A binder for this site must cover a largely hydrophobic, helical surface while accommodating the charged side chains scattered through it. The target is a Mycobacterium protein containing an ER-bound oxygenase mpaB/mpaB'/rubber oxygenase catalytic domain, and the binder is a three-helix miniprotein of 64 residues. Every structure and effect here is predicted, with no binding measurements involved.

Target sequence: MVMEADPPIAAPADGQARQRLQVARPGLRFSEVMTGMITMGITDPVKGYDNDAAIAMRLNATVTVPNVPGFIKDPMHKGQWHATGSIPVLGGDLTGVGDGDFGLFRRAIRDEKGVRELVYDTMFSVGDRKYRMRGRKYVEPSPPWRLWPATTTLYVQLFQASGGIGEPVAAGILRLSLRAFLRQMLTMEVLGEFGWLDKRMQKLAFYRFFITSLVNTYVKGRRW

Starting binder: MSDEEIEALFKFLDKFLQSAKDNGVDDPKEVLSKFSEAFKDYRKKNPGIDKEESLLFLEFLFNS

Each design makes substitutions in the reference, meaning the best binder so far, initially the starting sequence. Residues numbered up to 64 are the binder's unless stated otherwise; higher numbers are the target's.

## Design 1: Leu13, Pro28, Phe57

What follows from changing leucine 13 to lysine, proline 28 to threonine and phenylalanine 57 to histidine? Leu13 touches the target's Leu204, Pro28 meets Trp196, and Phe57 lies against Leu204 and Tyr207.

Result: Predicted binding is far weaker, with no reliable placement of the binder. Making three hydrophobic contacts more polar probably costs too much.

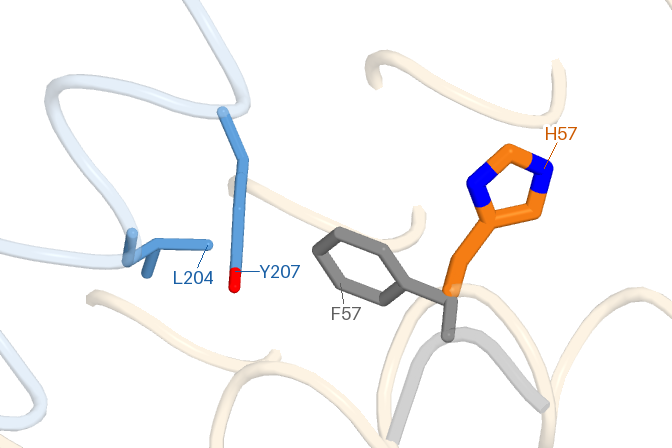
Phenylalanine 57 to histidine, overlaid on the earlier pose, with the old side chain gray, the new one orange, and target Leu204 and Tyr207 blue. Throughout, dashed lines are the polar contacts of just the one model drawn; the text follows the consensus of the predictions, so the two can differ.

## Design 2: Asp14, Leu32

Asp14 forms a salt bridge with Arg208, and Leu32 rests on Trp196. How do aspartate 14 to leucine and leucine 32 to tryptophan fare?

Result: The pair is computed to be highly unfavorable. Leu14 reaches Leu204 but cannot pair with the arginine, and Trp32 finds no lasting target contact. Either loss could be responsible.

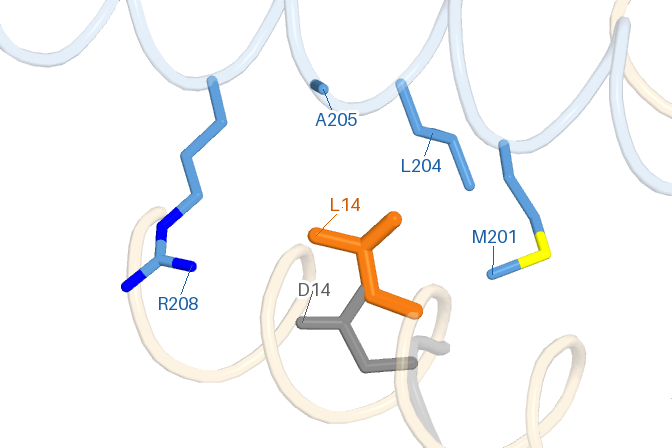
Aspartate 14 to leucine, with target Met201, Leu204 and Arg208.

## Design 3: Leu17, Pro28

Leu17 sits among Leu197, Arg200 and Met201, while Pro28 touches Trp196. What do leucine 17 to tyrosine and proline 28 to methionine do?

Result: They are expected to reduce affinity sharply, and the binding geometry becomes uncertain. Tyrosine may crowd its neighbors, or losing proline may disturb helix 2.

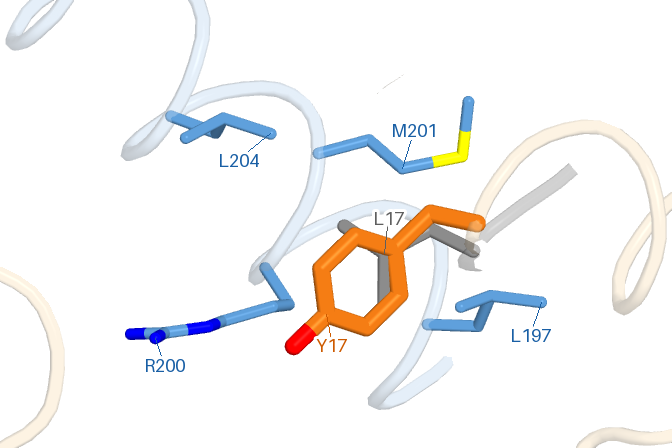
Leucine 17 to tyrosine, among target Leu197, Arg200, Met201 and Leu204.

## Design 4: Asp14, Phe57

What about aspartate 14 to asparagine, opposite Arg208, together with phenylalanine 57 to asparagine, against Leu204 and Tyr207?

Result: This is expected to hurt badly, and no dependable complex emerges. The likely cause is removing both a charge partner and a packing ring.

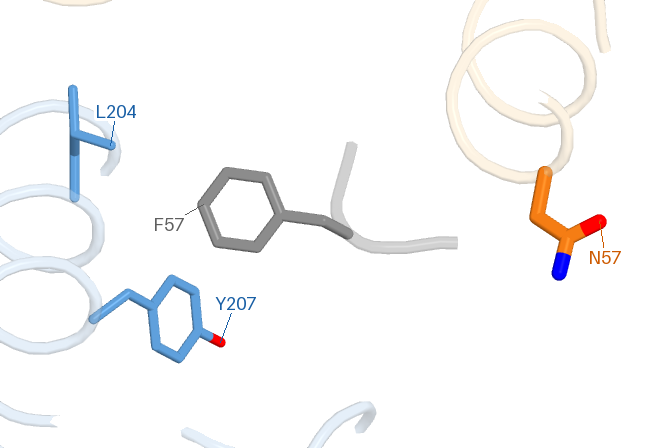
Phenylalanine 57 to asparagine, overlaid on the earlier pose beside target Leu204 and Tyr207.

## Design 5: Val25, Val31, Phe60

Val25, in a loop, grazes Leu197; Val31 touches Trp196; and Phe60 nestles among Leu182, Met185, Leu186 and Tyr207. What comes of valine 25 to leucine, valine 31 to methionine and phenylalanine 60 to histidine?

Result: The trio is predicted to diminish binding greatly, leaving the binder's position unresolved. Polar histidine probably suits Phe60's greasy surroundings poorly, though its effect is not isolated.

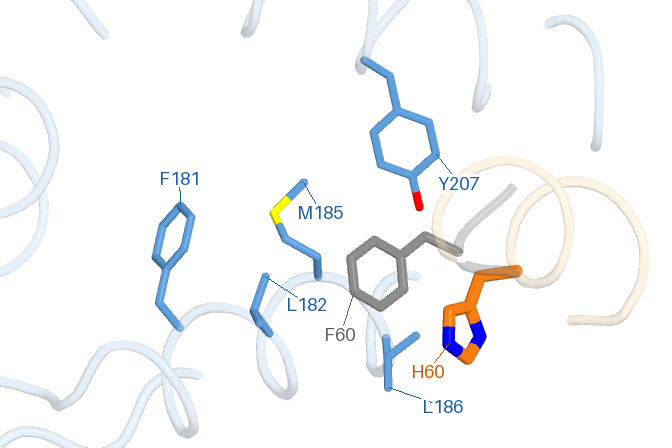
Phenylalanine 60 to histidine, with target Phe181, Leu182, Met185, Leu186 and Tyr207.

## Design 6: Asp14, Phe62, Ser64

How do aspartate 14 to glutamate, phenylalanine 62 to leucine and serine 64 to asparagine combine? Asp14 pairs with Arg208, Phe62 meets Trp196, and the terminal Ser64 hydrogen-bonds to Arg200, Lys203 and the backbone of Leu186 and Met188.

Result: Predicted binding is weaker. Glu14 keeps the salt bridge and Leu62 still meets Trp196, but Asn64 retains only the bond to Arg200. A looser tail may explain the decline.

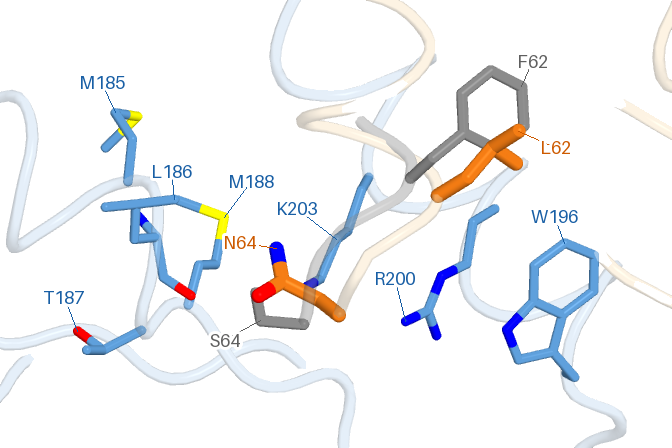
Serine 64 to asparagine and phenylalanine 62 to leucine, near target Leu186, Met188, Trp196, Arg200 and Lys203.

## Design 7: Leu13, Gln18

On helix 1, Leu13 contacts Leu204 and Gln18 just brushes Met201. What is the effect of leucine 13 to tyrosine with glutamine 18 to threonine?

Result: The change is computed to be very unfavorable and yields no trustworthy arrangement. Tyrosine may be too bulky, and threonine's branched side chain could destabilize the helix.

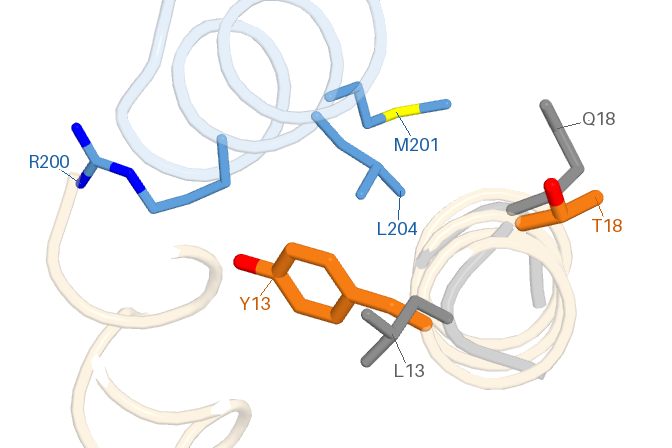
Leucine 13 to tyrosine and glutamine 18 to threonine, overlaid on the earlier pose with target Arg200, Met201 and Leu204.

## Design 8: Asp3, Asp14

Asp3 lies against Val215, and Asp14 pairs with Arg208. Where do aspartate 3 to lysine and aspartate 14 to glutamate lead?

Result: They are predicted to boost binding, and both enter the reference. Lys3 keeps the Val215 contact and hydrogen-bonds to Asn216. Glu14 holds its salt bridge while packing against Leu204 and Arg208, although Glu7 loses its own bridge to Arg208. Longer reach plausibly helps, but neither substitution can claim sole credit.

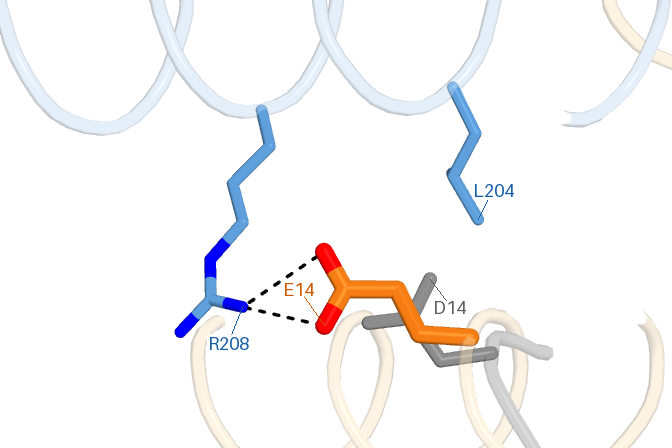
Aspartate 14 to glutamate, beside target Leu204 and Arg208.

## Design 9: Leu13, Gln18, Lys34

What happens with leucine 13 to serine, glutamine 18 to glutamate and lysine 34 to leucine? Leu13 touches Leu204, Gln18 skims Met201, and Lys34 has no consistent target partner.

Result: The set is expected to reduce affinity. Ser13 still meets Leu204, but the binder shifts, parting Leu32 from Trp196 and Phe57 from Tyr207. Small, polar serine may support the surrounding packing less well.

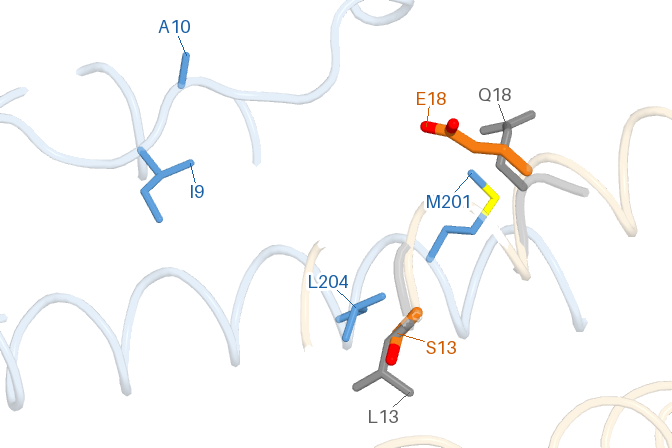
Leucine 13 to serine and glutamine 18 to glutamate, with the target's Ile9, Ala10, Met201 and Leu204.

## Design 10: Phe10, Phe62, Ser64

Phe10 spans Leu204, Tyr207, Arg208 and Ile211; Phe62 meets Trp196; and Ser64 bonds to Arg200 and Lys203. How do phenylalanine 10 to leucine, phenylalanine 62 to leucine and serine 64 to asparagine fare?

Result: Predicted binding is much weaker. Leu10 reaches only Arg208 and Ile211, while Leu62 and Asn64 offer just backbone hydrogen bonds. Losing aromatic packing at two separate spots is a plausible cause.

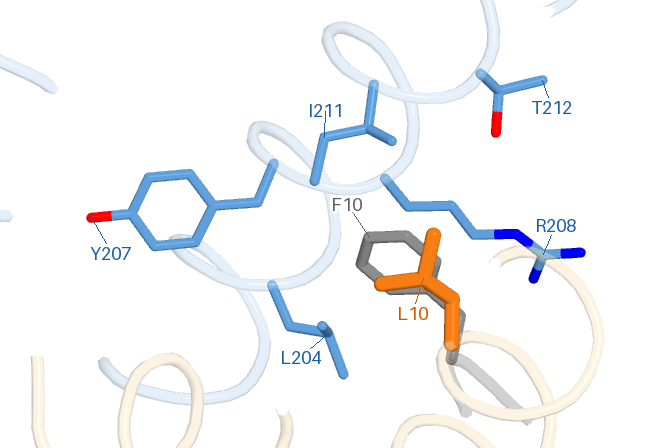
Phenylalanine 10 to leucine, with target Leu204, Tyr207, Arg208 and Ile211.

## Design 11: Phe10, Lys34

What if phenylalanine 10 to leucine, at that same broad contact, accompanies lysine 34 to leucine, off the interface?

Result: Predicted binding is essentially unchanged, and the reference stays. Leu10 touches only Arg208, and Leu34 does not engage the target. Glu7 regains its salt bridge as Lys3 loses its hydrogen bond. The ring thus seems dispensable in this setting, for reasons the contacts leave unclear.

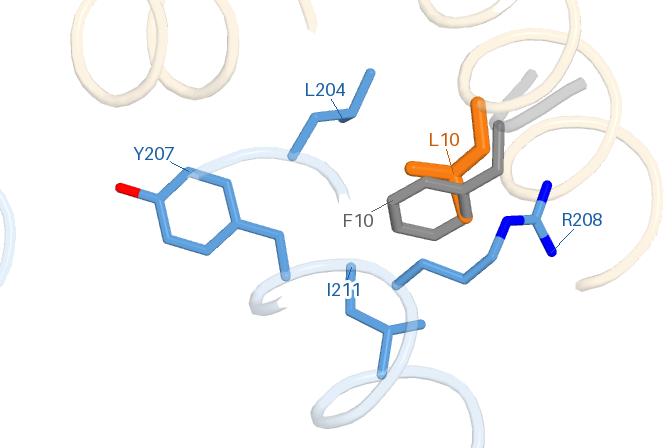
Phenylalanine 10 to leucine, beside target Leu204, Tyr207, Arg208 and Ile211.

## Design 12: Gln18, Asp22, Glu52

Gln18 scarcely reaches Met201, while Asp22 in helix 1 and Glu52 in helix 3 lack stable target contacts. What do glutamine 18 to glutamate, aspartate 22 to arginine and glutamate 52 to proline bring?

Result: Together they are expected to enhance affinity, and all three join the reference. None adds a contact itself, though Phe60 gains a backbone hydrogen bond to Tyr207. The interface explains little; Glu18 and Arg22, a helical turn apart, might stabilize the binder by pairing.

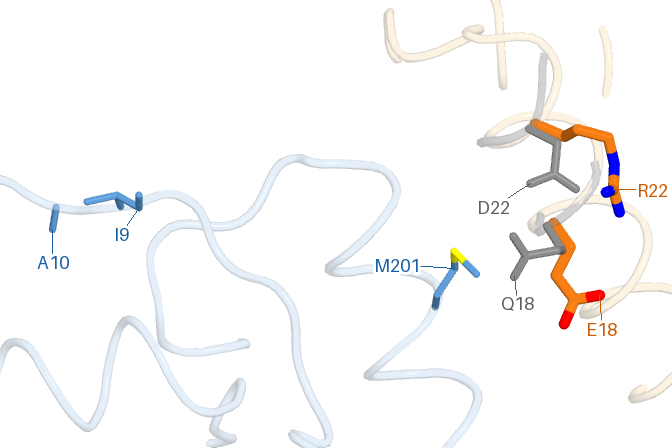
Glutamine 18 to glutamate and aspartate 22 to arginine, with the target's Ile9, Ala10 and Met201.

## Design 13: Phe10, Ser33, Phe62

Phe10 still covers the patch from Leu204 to Ile211, Ser33 is off the interface, and Phe62 now touches Trp196 and Arg200. What follows from phenylalanine 10 to leucine, serine 33 to alanine and phenylalanine 62 to leucine?

Result: These are computed to be strongly unfavorable. The binder shifts, Leu10 keeps only Arg208, and both Leu62 and Leu32 are out of touch with Trp196. Uncovering that tryptophan probably contributes.

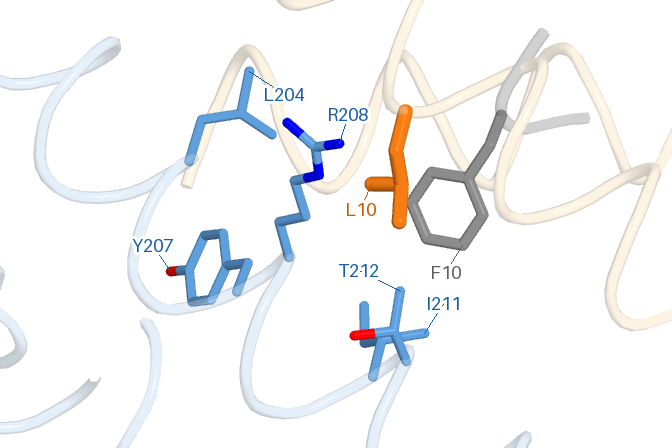
Phenylalanine 10 to leucine, near target Leu204, Tyr207, Arg208 and Ile211.

## Design 14: Phe10, Phe62, Ser64

How do phenylalanine 10 to leucine, phenylalanine 62 to leucine and serine 64 to asparagine behave in the current reference? The rings sit as just described, and Ser64 only grazes Met188, Arg200 and Lys203.

Result: Again they are predicted to diminish binding greatly. The binder moves, Leu10 meets only Arg208, and Leu62 and Asn64 make only backbone bonds. The newer substitutions apparently cannot offset the lost packing.

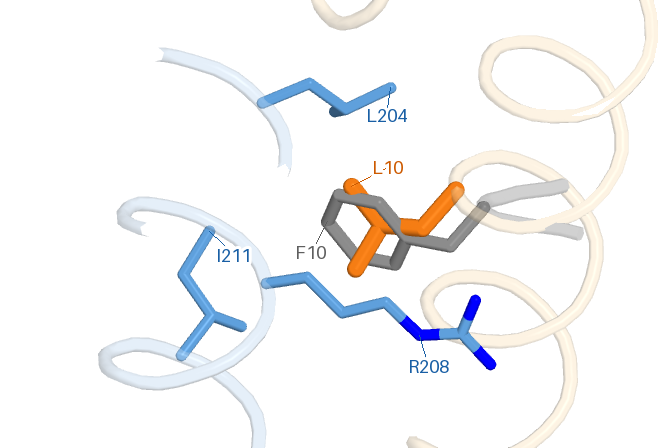
Phenylalanine 10 to leucine, with the earlier binder overlaid on the new pose beside target Leu204, Arg208 and Ile211.

## Design 15: Phe10, Lys11

Next to Phe10 and its broad contact, Lys11 lightly touches Arg208. What does phenylalanine 10 to leucine do alongside lysine 11 to asparagine?

Result: The pair is expected to hurt considerably. Asn11 hydrogen-bonds to Arg208, Leu10's only partner, but Ala20 leaves Leu197, Leu32 leaves Trp196 and Phe57 leaves Tyr207. Given design 11, leucine's cost seems to depend on its company, or Asn11 is itself harmful.

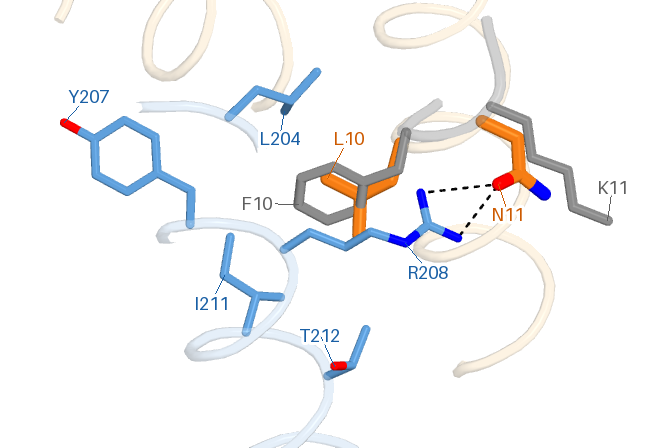
Phenylalanine 10 to leucine and lysine 11 to asparagine, with target Leu204, Tyr207, Arg208 and Ile211.

## What the target wants

Design 12 is the best overall, with far stronger predicted binding than the start and a confidently modelled interface. It carries Lys3, Glu14, Glu18, Arg22 and Pro52.

Final binder: MSKEEIEALFKFLEKFLESAKRNGVDDPKEVLSKFSEAFKDYRKKNPGIDKPESLLFLEFLFNS

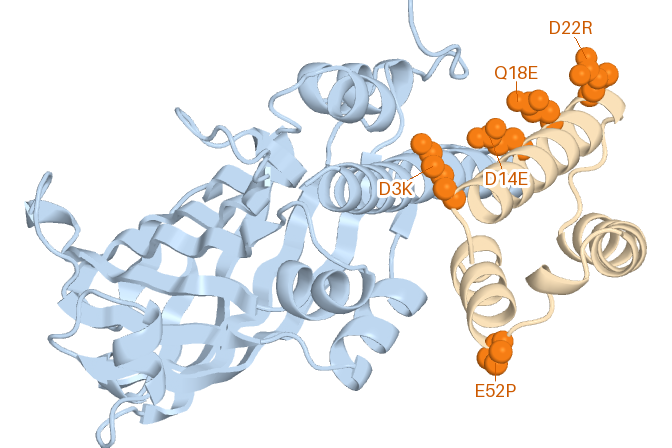
The final complex, with the target pale blue, the binder pale orange and side chains that differ from the start as orange spheres.

The predictions favor a hydrophobic center: Phe10, Leu13, Leu17, Phe57 and Leu61 around the target's Leu204 and Tyr207, with Phe60 against Leu182, Met185 and Leu186. Pro28, Val31, Leu32 and Phe62 cover Trp196. At the edges, they favor long charged side chains that also pack, with Glu14 facing Arg208 and Lys21 facing Asp198.

Because substitutions come in groups, the cautions are tentative. The predictions argue against polar residues at 13, 57 and 60, bulky rings at 13, 17 and 32, an uncharged residue at 14, leucine at 62 and asparagine at 64. Phenylalanine is the safer choice at 10, where leucine is tolerated in only one combination.